# Mutations in a minibinder against a Caudoviricetes kinase

The target was a kinase, or possibly one domain of it, from an unclassified Caudoviricetes virus.

Target sequence: MNMFTTKDTTFAMMVGLPGSGKSTYAMAVLEQNPEMVYISTDALVQERADALGLTYDDVWPDYIAEATKLCNEAFAAARKAGAPILWDQTNLGVKKRRGLLSQVPKSYTTVALYFEVDEELRQQRIANRPGKTIPEHIDRSMVASYVRPSHEEGFDMLVDVVGVMNYLVPA

Starting binder: MLSEEQREFLKVMMSEDEEEFEELERAIDELLEEGELEPDDVGSVLMAIMEIGPDDEKPYKNAREFLEFIISQ

This is the structural model for those sequences.
């Protein structure tokens, strides 16, 4: 099932806590849709870390501002070109999501891809990430701040990614 | 105390809303002066700002309350 093969240009916003499976899903989407412009500060930070033989945590403090600027520039270029976009960030709060949607041209079909997983699995995944850490109080803040995306925010489609995957491939 | 790099990151994150940038910058400076936020924890707070985004509805109503919420968790 590939919702990204429609005629309309797609803007897909990923919404989910760290460890919810967003990056794994993004890679699968991009494999099937290589024309999509992938926007991810995490990907840029990790790419730089790999190139330097360092960890994500080693690179993040000095590079995150540049990575964010590059992502903003990539977004501007993609929407000017009418390219399909996969926006891979956590995007937990409604105000932040509305702000981003306001920048998306009306010609785009807007999709929220949200990731809700068992808390135990999420914590296990976070713990198994060498060199990429999240302080506990920051993670708790993220959990408390998460709001499931809704049509009232302006999305054309909402997709429960984990729910769909569980339906197709039950554990 | 925000470093130049940390200040630039906050500015880039809030580039569409200069008032929100100034409010967050002020609140961080106040919390640092008050001892409610340690300098070593500023990076984590900036991460939370990036990932969550300040929100004036839930569970906080302004920049100061948002930061206090993060710190208190």
């Amino acid at each position: 099932m590939n919702m990204f093969t429609t005629k309309d240009t797609t803007f897909a916003m990923m919404v989910g806590l760290p460890g919810s499976g967003k990056s794994t899903y993004a890679m699968a989407v991009l494999e099937q849709n290589p024309e999509m412009v992938y926007i991810s500060t995490d990907a840029l930070v990790q790419e730089r870390a790999d190139a330097l033989g360092l960890t994500y945590d080693d690179v993040w403090p000095d590079y995150i501002a540049e990575a964010t600027k590059l992502c903003n520039e990539a977004f501007a270029a993609a929407r000017k070109a009418g390219a399909p976009i996969l926006w891979d960030q956590t995007n937990l709060g409604v105000k932040k999501r509305r702000g981003l949607l306001s920048q998306v041209p009306k010609s785009y079909t807007t999709v929220a891809l949200y990731f809700e997983v068992d808390e135990e699995l999420r914590q296990q995944r976070i713990a198994n990430r060498p060199g990429k850490t999240i302080p506990e109080h920051i993670d708790r803040s993220m959990v408390a701040s998460y709001v499931r995306p809704s049509h009232e925010e302006g999305f054309d489609m909402l997709v429960d990614v984990v729910g769909v995957m569980n339906y197709l491939v039950p554990a | 105390m925000l470093s130049e790099e940390q200040r630039e990151f906050l500015k880039v994150m809030m580039s569409e809303d200069e008032e929100e940038f100034e409010e967050l910058e002020r609140a961080i400076d106040e919390l640092l002066e008050e001892g409610e936020l340690e300098p070593d924890d500023v990076g984590s707070v900036l991460m939370a700002i990036m990932e969550i985004g300040p929100d004036d509805e839930k569970p906080y109503k302004n920049a100061r309350e948002f930061l206090e919420f993060i710190i208190s968790q």

All structures and binding effects described here were computed and would need experimental confirmation.

## 1. I52T+I70A

For I52T+I70A, predicted binding moved sharply downward from the starting design, the initial lead, and the variant could not be placed reliably on the target. Binder Ile52, in helix 3, had packed against target Ser141, Met142 and Ser145 and shared a backbone hydrogen bond with Gly93. Binder Ile70 had only grazed the target. Smaller, polar threonine may have filled the Ile52 site poorly.

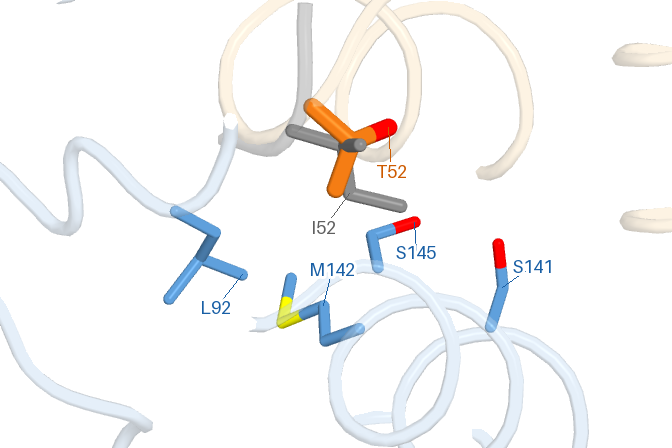
I52T beside target Leu92, Ser141, Met142 and Ser145, with the old side chain gray, the new one orange and target residues blue. Throughout, dashed lines are the polar contacts of just the one model drawn; the description keeps to bonds found in a majority of the models.

## 2. S44M+I52L

With S44M+I52L, binding was expected to fall far below the current lead, and no dependable complex emerged. Binder Ser44 had rested against target Ile138, where methionine may have been too long. Leucine kept position 52 hydrophobic but branches differently, so shape may have mattered too.

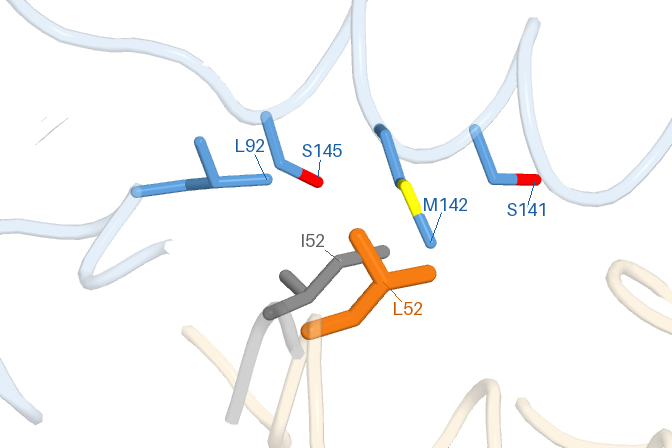
I52L with target Leu92, Ser141, Met142 and Ser145.

## 3. E51L+D56K

According to the prediction, E51L+D56K bound far worse than the current lead, in an uncertain orientation. Binder Glu51 had hydrogen-bonded to target Thr90 and packed against Thr90 and Met142, despite the like charge of nearby Asp42. Leucine cannot form side-chain hydrogen bonds, while lysine at binder loop position 56 may have been repelled by target Lys95.

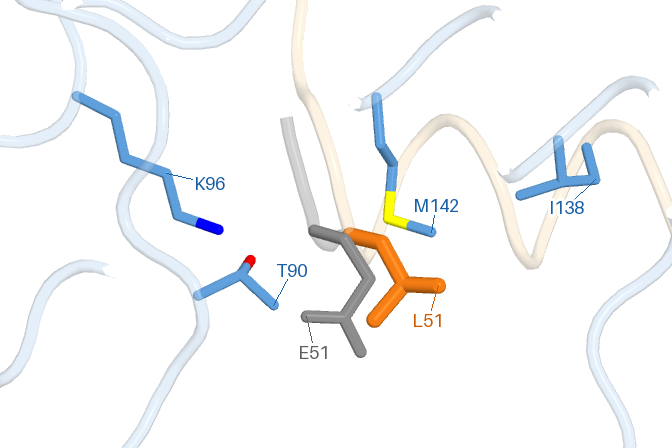
E51L with target Thr90, Lys96, Ile138 and Met142.

## 4. E16L+G53W

For E16L+G53W, modelled binding dropped steeply, leaving no trustworthy arrangement. Binder loop residues Glu16 and Gly53 had only brushed target Gln103 and Lys96, respectively, which explained little. Tryptophan may have distorted the turn immediately after binder Ile52.

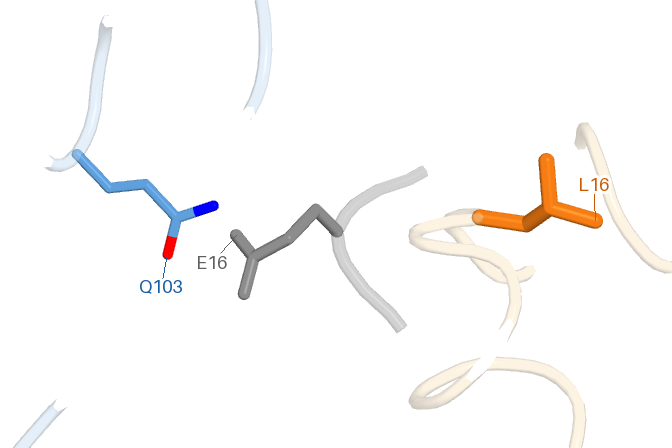
E16L near target Gln103, with the variant laid onto the earlier design's pose.

## 5. E5D+M47Q+F69Y

Once E5D+M47Q+F69Y was introduced, binding was expected to decrease relative to the current lead. Binder Asp5 made no stable contact, whereas Glu5 had lain near the like-charged target Asp62. Binder Gln47 still packed on target Trp60, and binder Tyr69 kept target Ala144 but lost Ser141. The added polarity at 47 and 69 may have weakened packing.

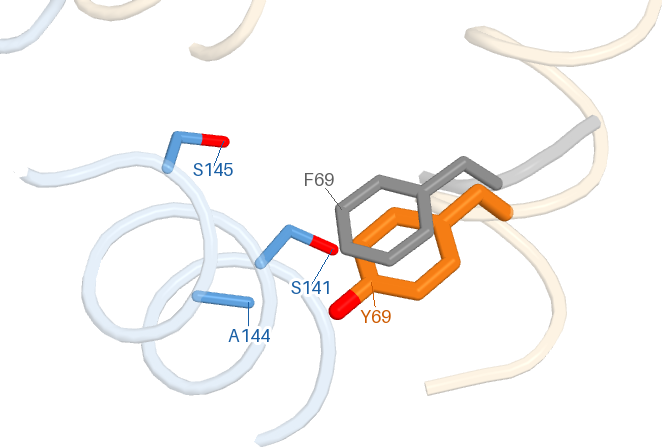
F69Y with target Ser141, Ala144 and Ser145.

## 6. V12W+I52E

The prediction had V12W+I52E binding much worse than the current lead, without a credible binding mode. Binder Val12, in helix 1, had packed against target Thr68 and Lys69, where tryptophan may have been too bulky. Glutamate at 52 would also have put a charge against target Met142.

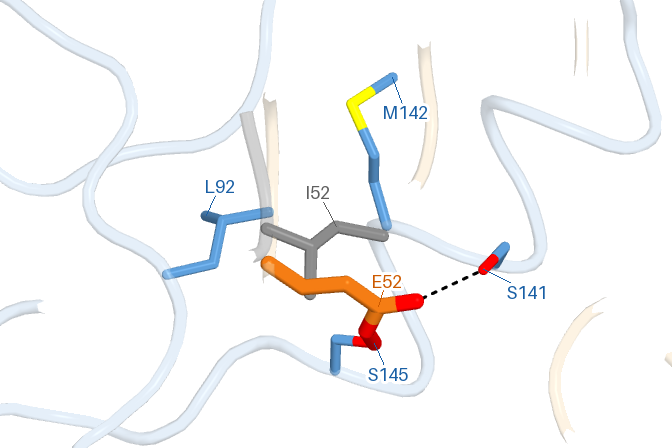
I52E with target Leu92, Ser141, Met142 and Ser145.

## 7. F9Y+A48I

For F9Y+A48I, computed binding went sharply down, and the binder's placement became unreliable. Binder Phe9 had occupied the hydrophobic patch of target Trp60, Ile64 and Ala65, and binder Ala48 had packed on target Ile138. Either tyrosine's hydroxyl or isoleucine's bulk could have crowded these contacts.

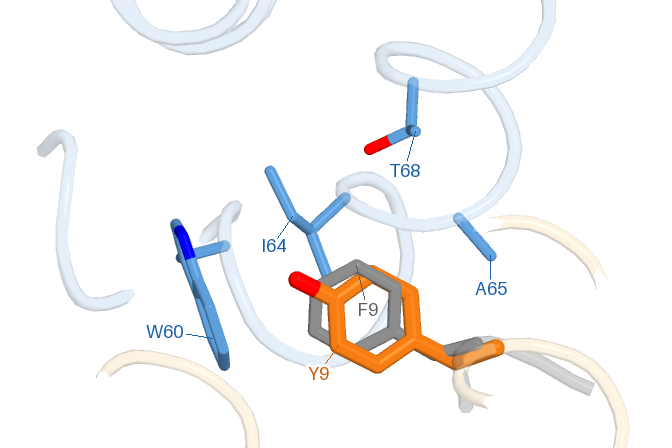
F9Y with target Trp60, Ile64, Ala65 and Thr68.

## 8. F9S+A48G

With F9S+A48G, binding was expected to increase, and this variant became the current lead. Binder Ser9 only skimmed target Pro61, Ile64 and Ala65, and binder Gly48 scarcely reached target Ile138. Binder Met13 now packed on target Trp60 and Ile64, and binder Glu8 formed a salt bridge with target Lys69, although binder Glu51 stopped packing on target Thr90. Smaller side chains may have let the helices settle differently.

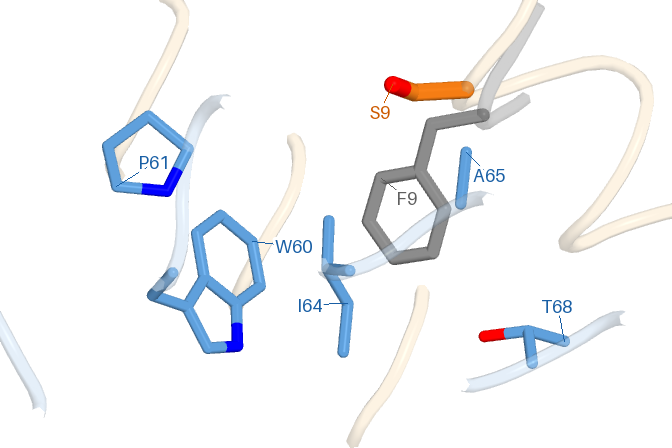
F9S with target Trp60, Pro61, Ile64, Ala65 and Thr68.

## 9. E20F+E51Y+F69W

According to the prediction, E20F+E51Y+F69W bound far worse than the current lead and had no well-defined position. Phenylalanine could not keep binder Glu20's salt bridge to target Lys95. Larger aromatics may also have disrupted binder Glu51's hydrogen bonding to target Thr90 and binder Phe69's fit against target Ser141 and Ala144.

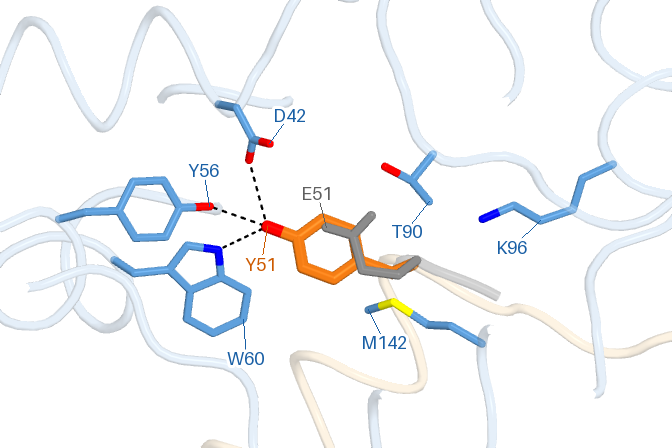
E51Y with target Asp42, Tyr56, Trp60, Thr90, Lys96 and Met142.

## 10. D55E+F69M

For D55E+F69M, predicted binding fell steeply, with no dependable complex. Binder Asp55 had hydrogen-bonded to the backbone of target Val94, a bond that longer glutamate may have overshot. Methionine at 69 removed the flat ring that had lain against target Ser141 and Ala144.

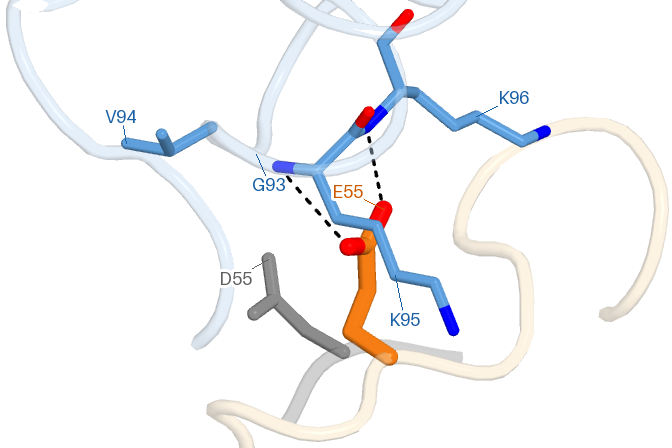
D55E with target Gly93, Val94, Lys95 and Lys96.

## 11. S9F+V12A+S44A

Once S9F+V12A+S44A was introduced, binding was expected to rise, making it the current lead, with Gly48 retained. The restored binder Phe9 packed on target Trp60, Ile64, Ala65 and Thr68, while binder Met13 lost its contacts there. The earlier gain therefore need not have come from Ser9. Binder Ala12 kept target Thr68, gave up Ala65 and Lys69, and gained a backbone hydrogen bond to Asn72.

Binder Ala44 packed on target Pro135 as well as Ile138, a nonpolar surface that plausibly suited a methyl group. Binder Met47 also reached Pro135, and binder Asp41 hydrogen-bonded to target His137.

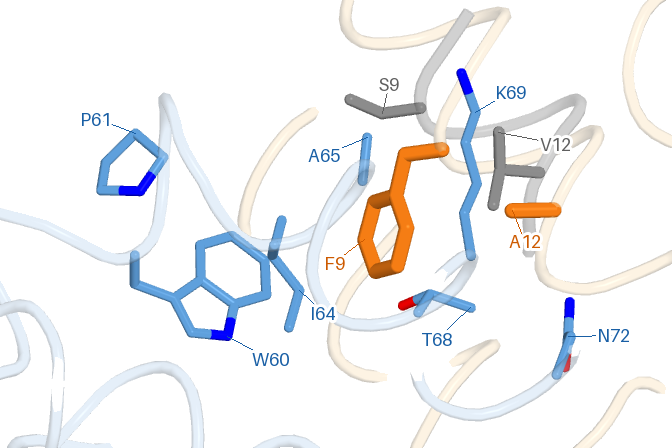
V12A and S9F with target Trp60, Pro61, Ile64, Ala65, Thr68, Lys69 and Asn72.

## 12. E5Q+R26E

In the prediction, E5Q+R26E bound about as well as the current lead and was not carried forward. Binder Gln5 removed the like charge near target Asp62 but only grazed Asp62 and Ala65. Binder position 26 had no stable target contact before or after. Neutralizing position 5 was apparently not enough in this combination.

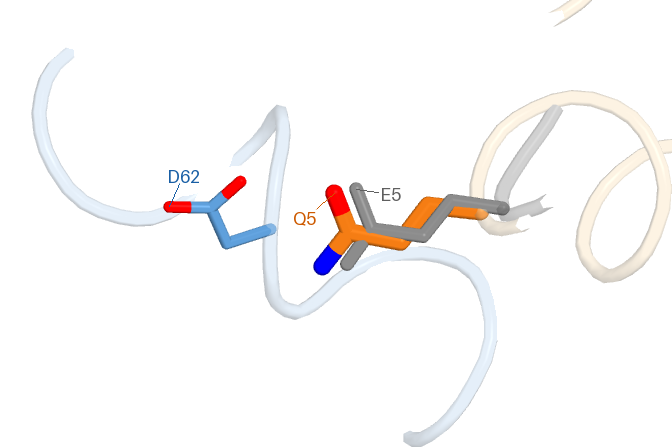
E5Q near target Asp62.

## 13. E5I+A12Q

For E5I+A12Q, predicted binding moved upward, and the variant became the current lead. Binder Ile5 packed against target Asp62 without glutamate's repelling charge. Binder Gln12 packed on target Thr68 and Lys69 and added a side-chain hydrogen bond to Asn72 alongside the backbone one. Binder Glu8 gained packing on target Ala65. Glutamine's slim, polar side chain seemed suited to this site, though neither mutation was tried alone.

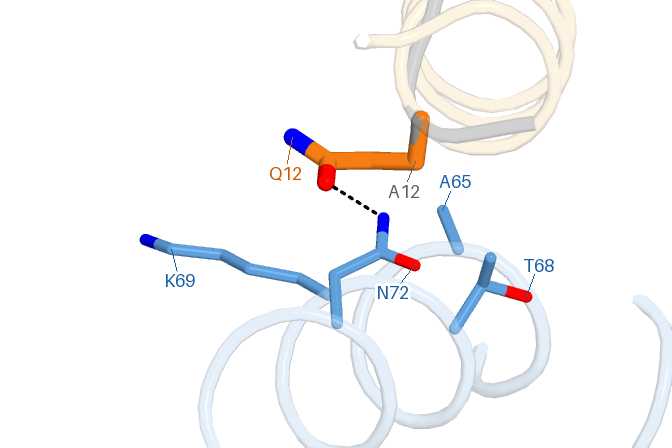
A12Q with target Ala65, Thr68, Lys69 and Asn72.

## 14. D40E+F66L

With D40E+F66L, binding was expected to decrease relative to the current lead. Neither binder position touched the target steadily before or after, suggesting an indirect effect, perhaps through the binder's fold. The salt bridge from binder Glu20 to target Lys95 was lost, as was packing of binder Met47 and Met50 on target Ile138 and Ile64, respectively. Binder Asp55 gained packing on Lys95.

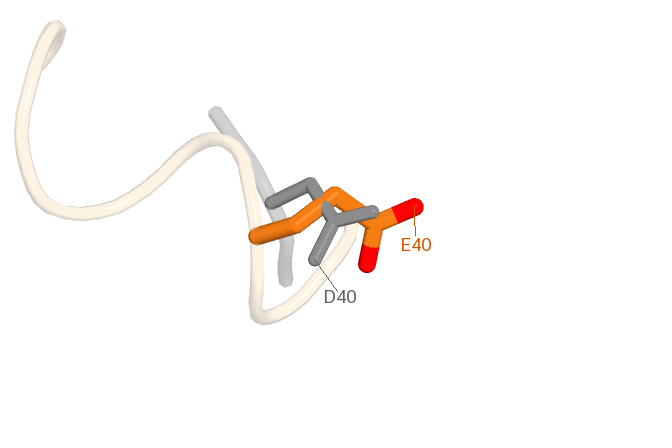
D40E, with no target residue close enough to be drawn.

## 15. I5W+I70Y

According to the prediction, I5W+I70Y bound far worse than the current lead and could not be positioned reliably. Binder Ile5 had packed on target Asp62, and the backbone of binder Ile70 had hydrogen-bonded to target Ser141. Either large aromatic may have pushed its helix out of place.

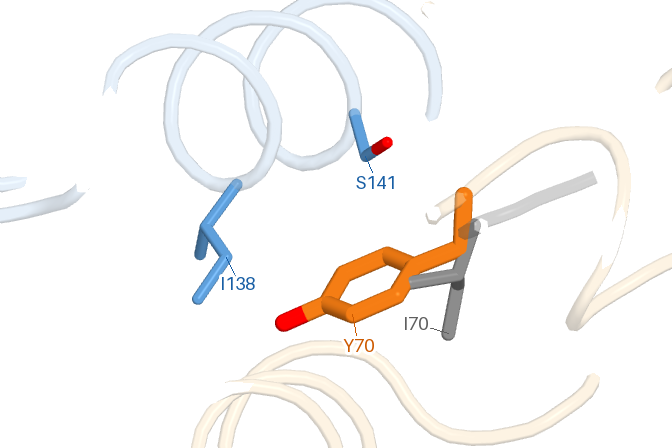
I70Y with target Ile138 and Ser141.

## The best design and what the predictions favored

Variant 13 was the best overall, carrying E5I+V12Q+S44A+A48G relative to the start. It was predicted to bind far better than the starting design, with a confidently modelled interface.

Final binder: MLSEIQREFLKQMMSEDEEEFEELERAIDELLEEGELEPDDVGAVLMGIMEIGPDDEKPYKNAREFLEFIISQ

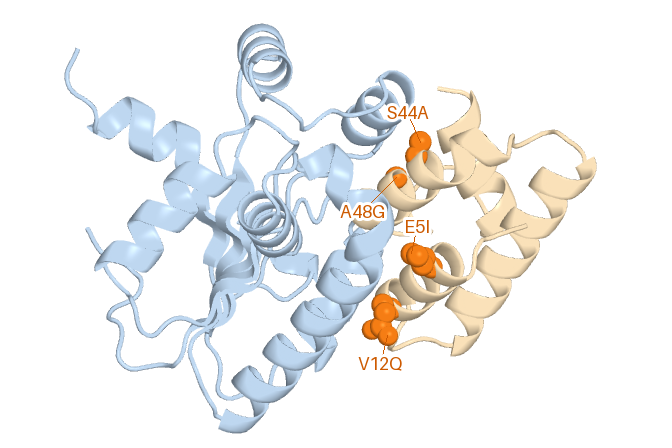
The final complex, with the target pale blue, the binder pale orange and side chains that differ from the start as orange spheres.

Because mutations always came in groups, preferences at single positions remained inferences. Along the target helix from Trp60 to Asn72, the predictions favored a medium-sized hydrophobic residue at binder position 5, phenylalanine at 9 and hydrogen-bonding glutamine at 12, with Met47 and Met50 also packing there. Facing target Pro135 and Ile138, they favored very small residues at binder positions 44 and 48.

Near target Thr90, Gly93 and Ser141 to Ser145, they favored keeping the binder's hydrogen-bonding Glu51, branched Ile52 and aromatic Phe69, since every variant that replaced one fared worse. Binder Asp55 bonded to the backbone of target Val94, and binder Glu20 and Glu57 paired with target Lys95 and Arg98, respectively. The predictions argued against new bulky aromatics, larger residues at 44 and 48, and assuming that positions outside the interface could be changed freely.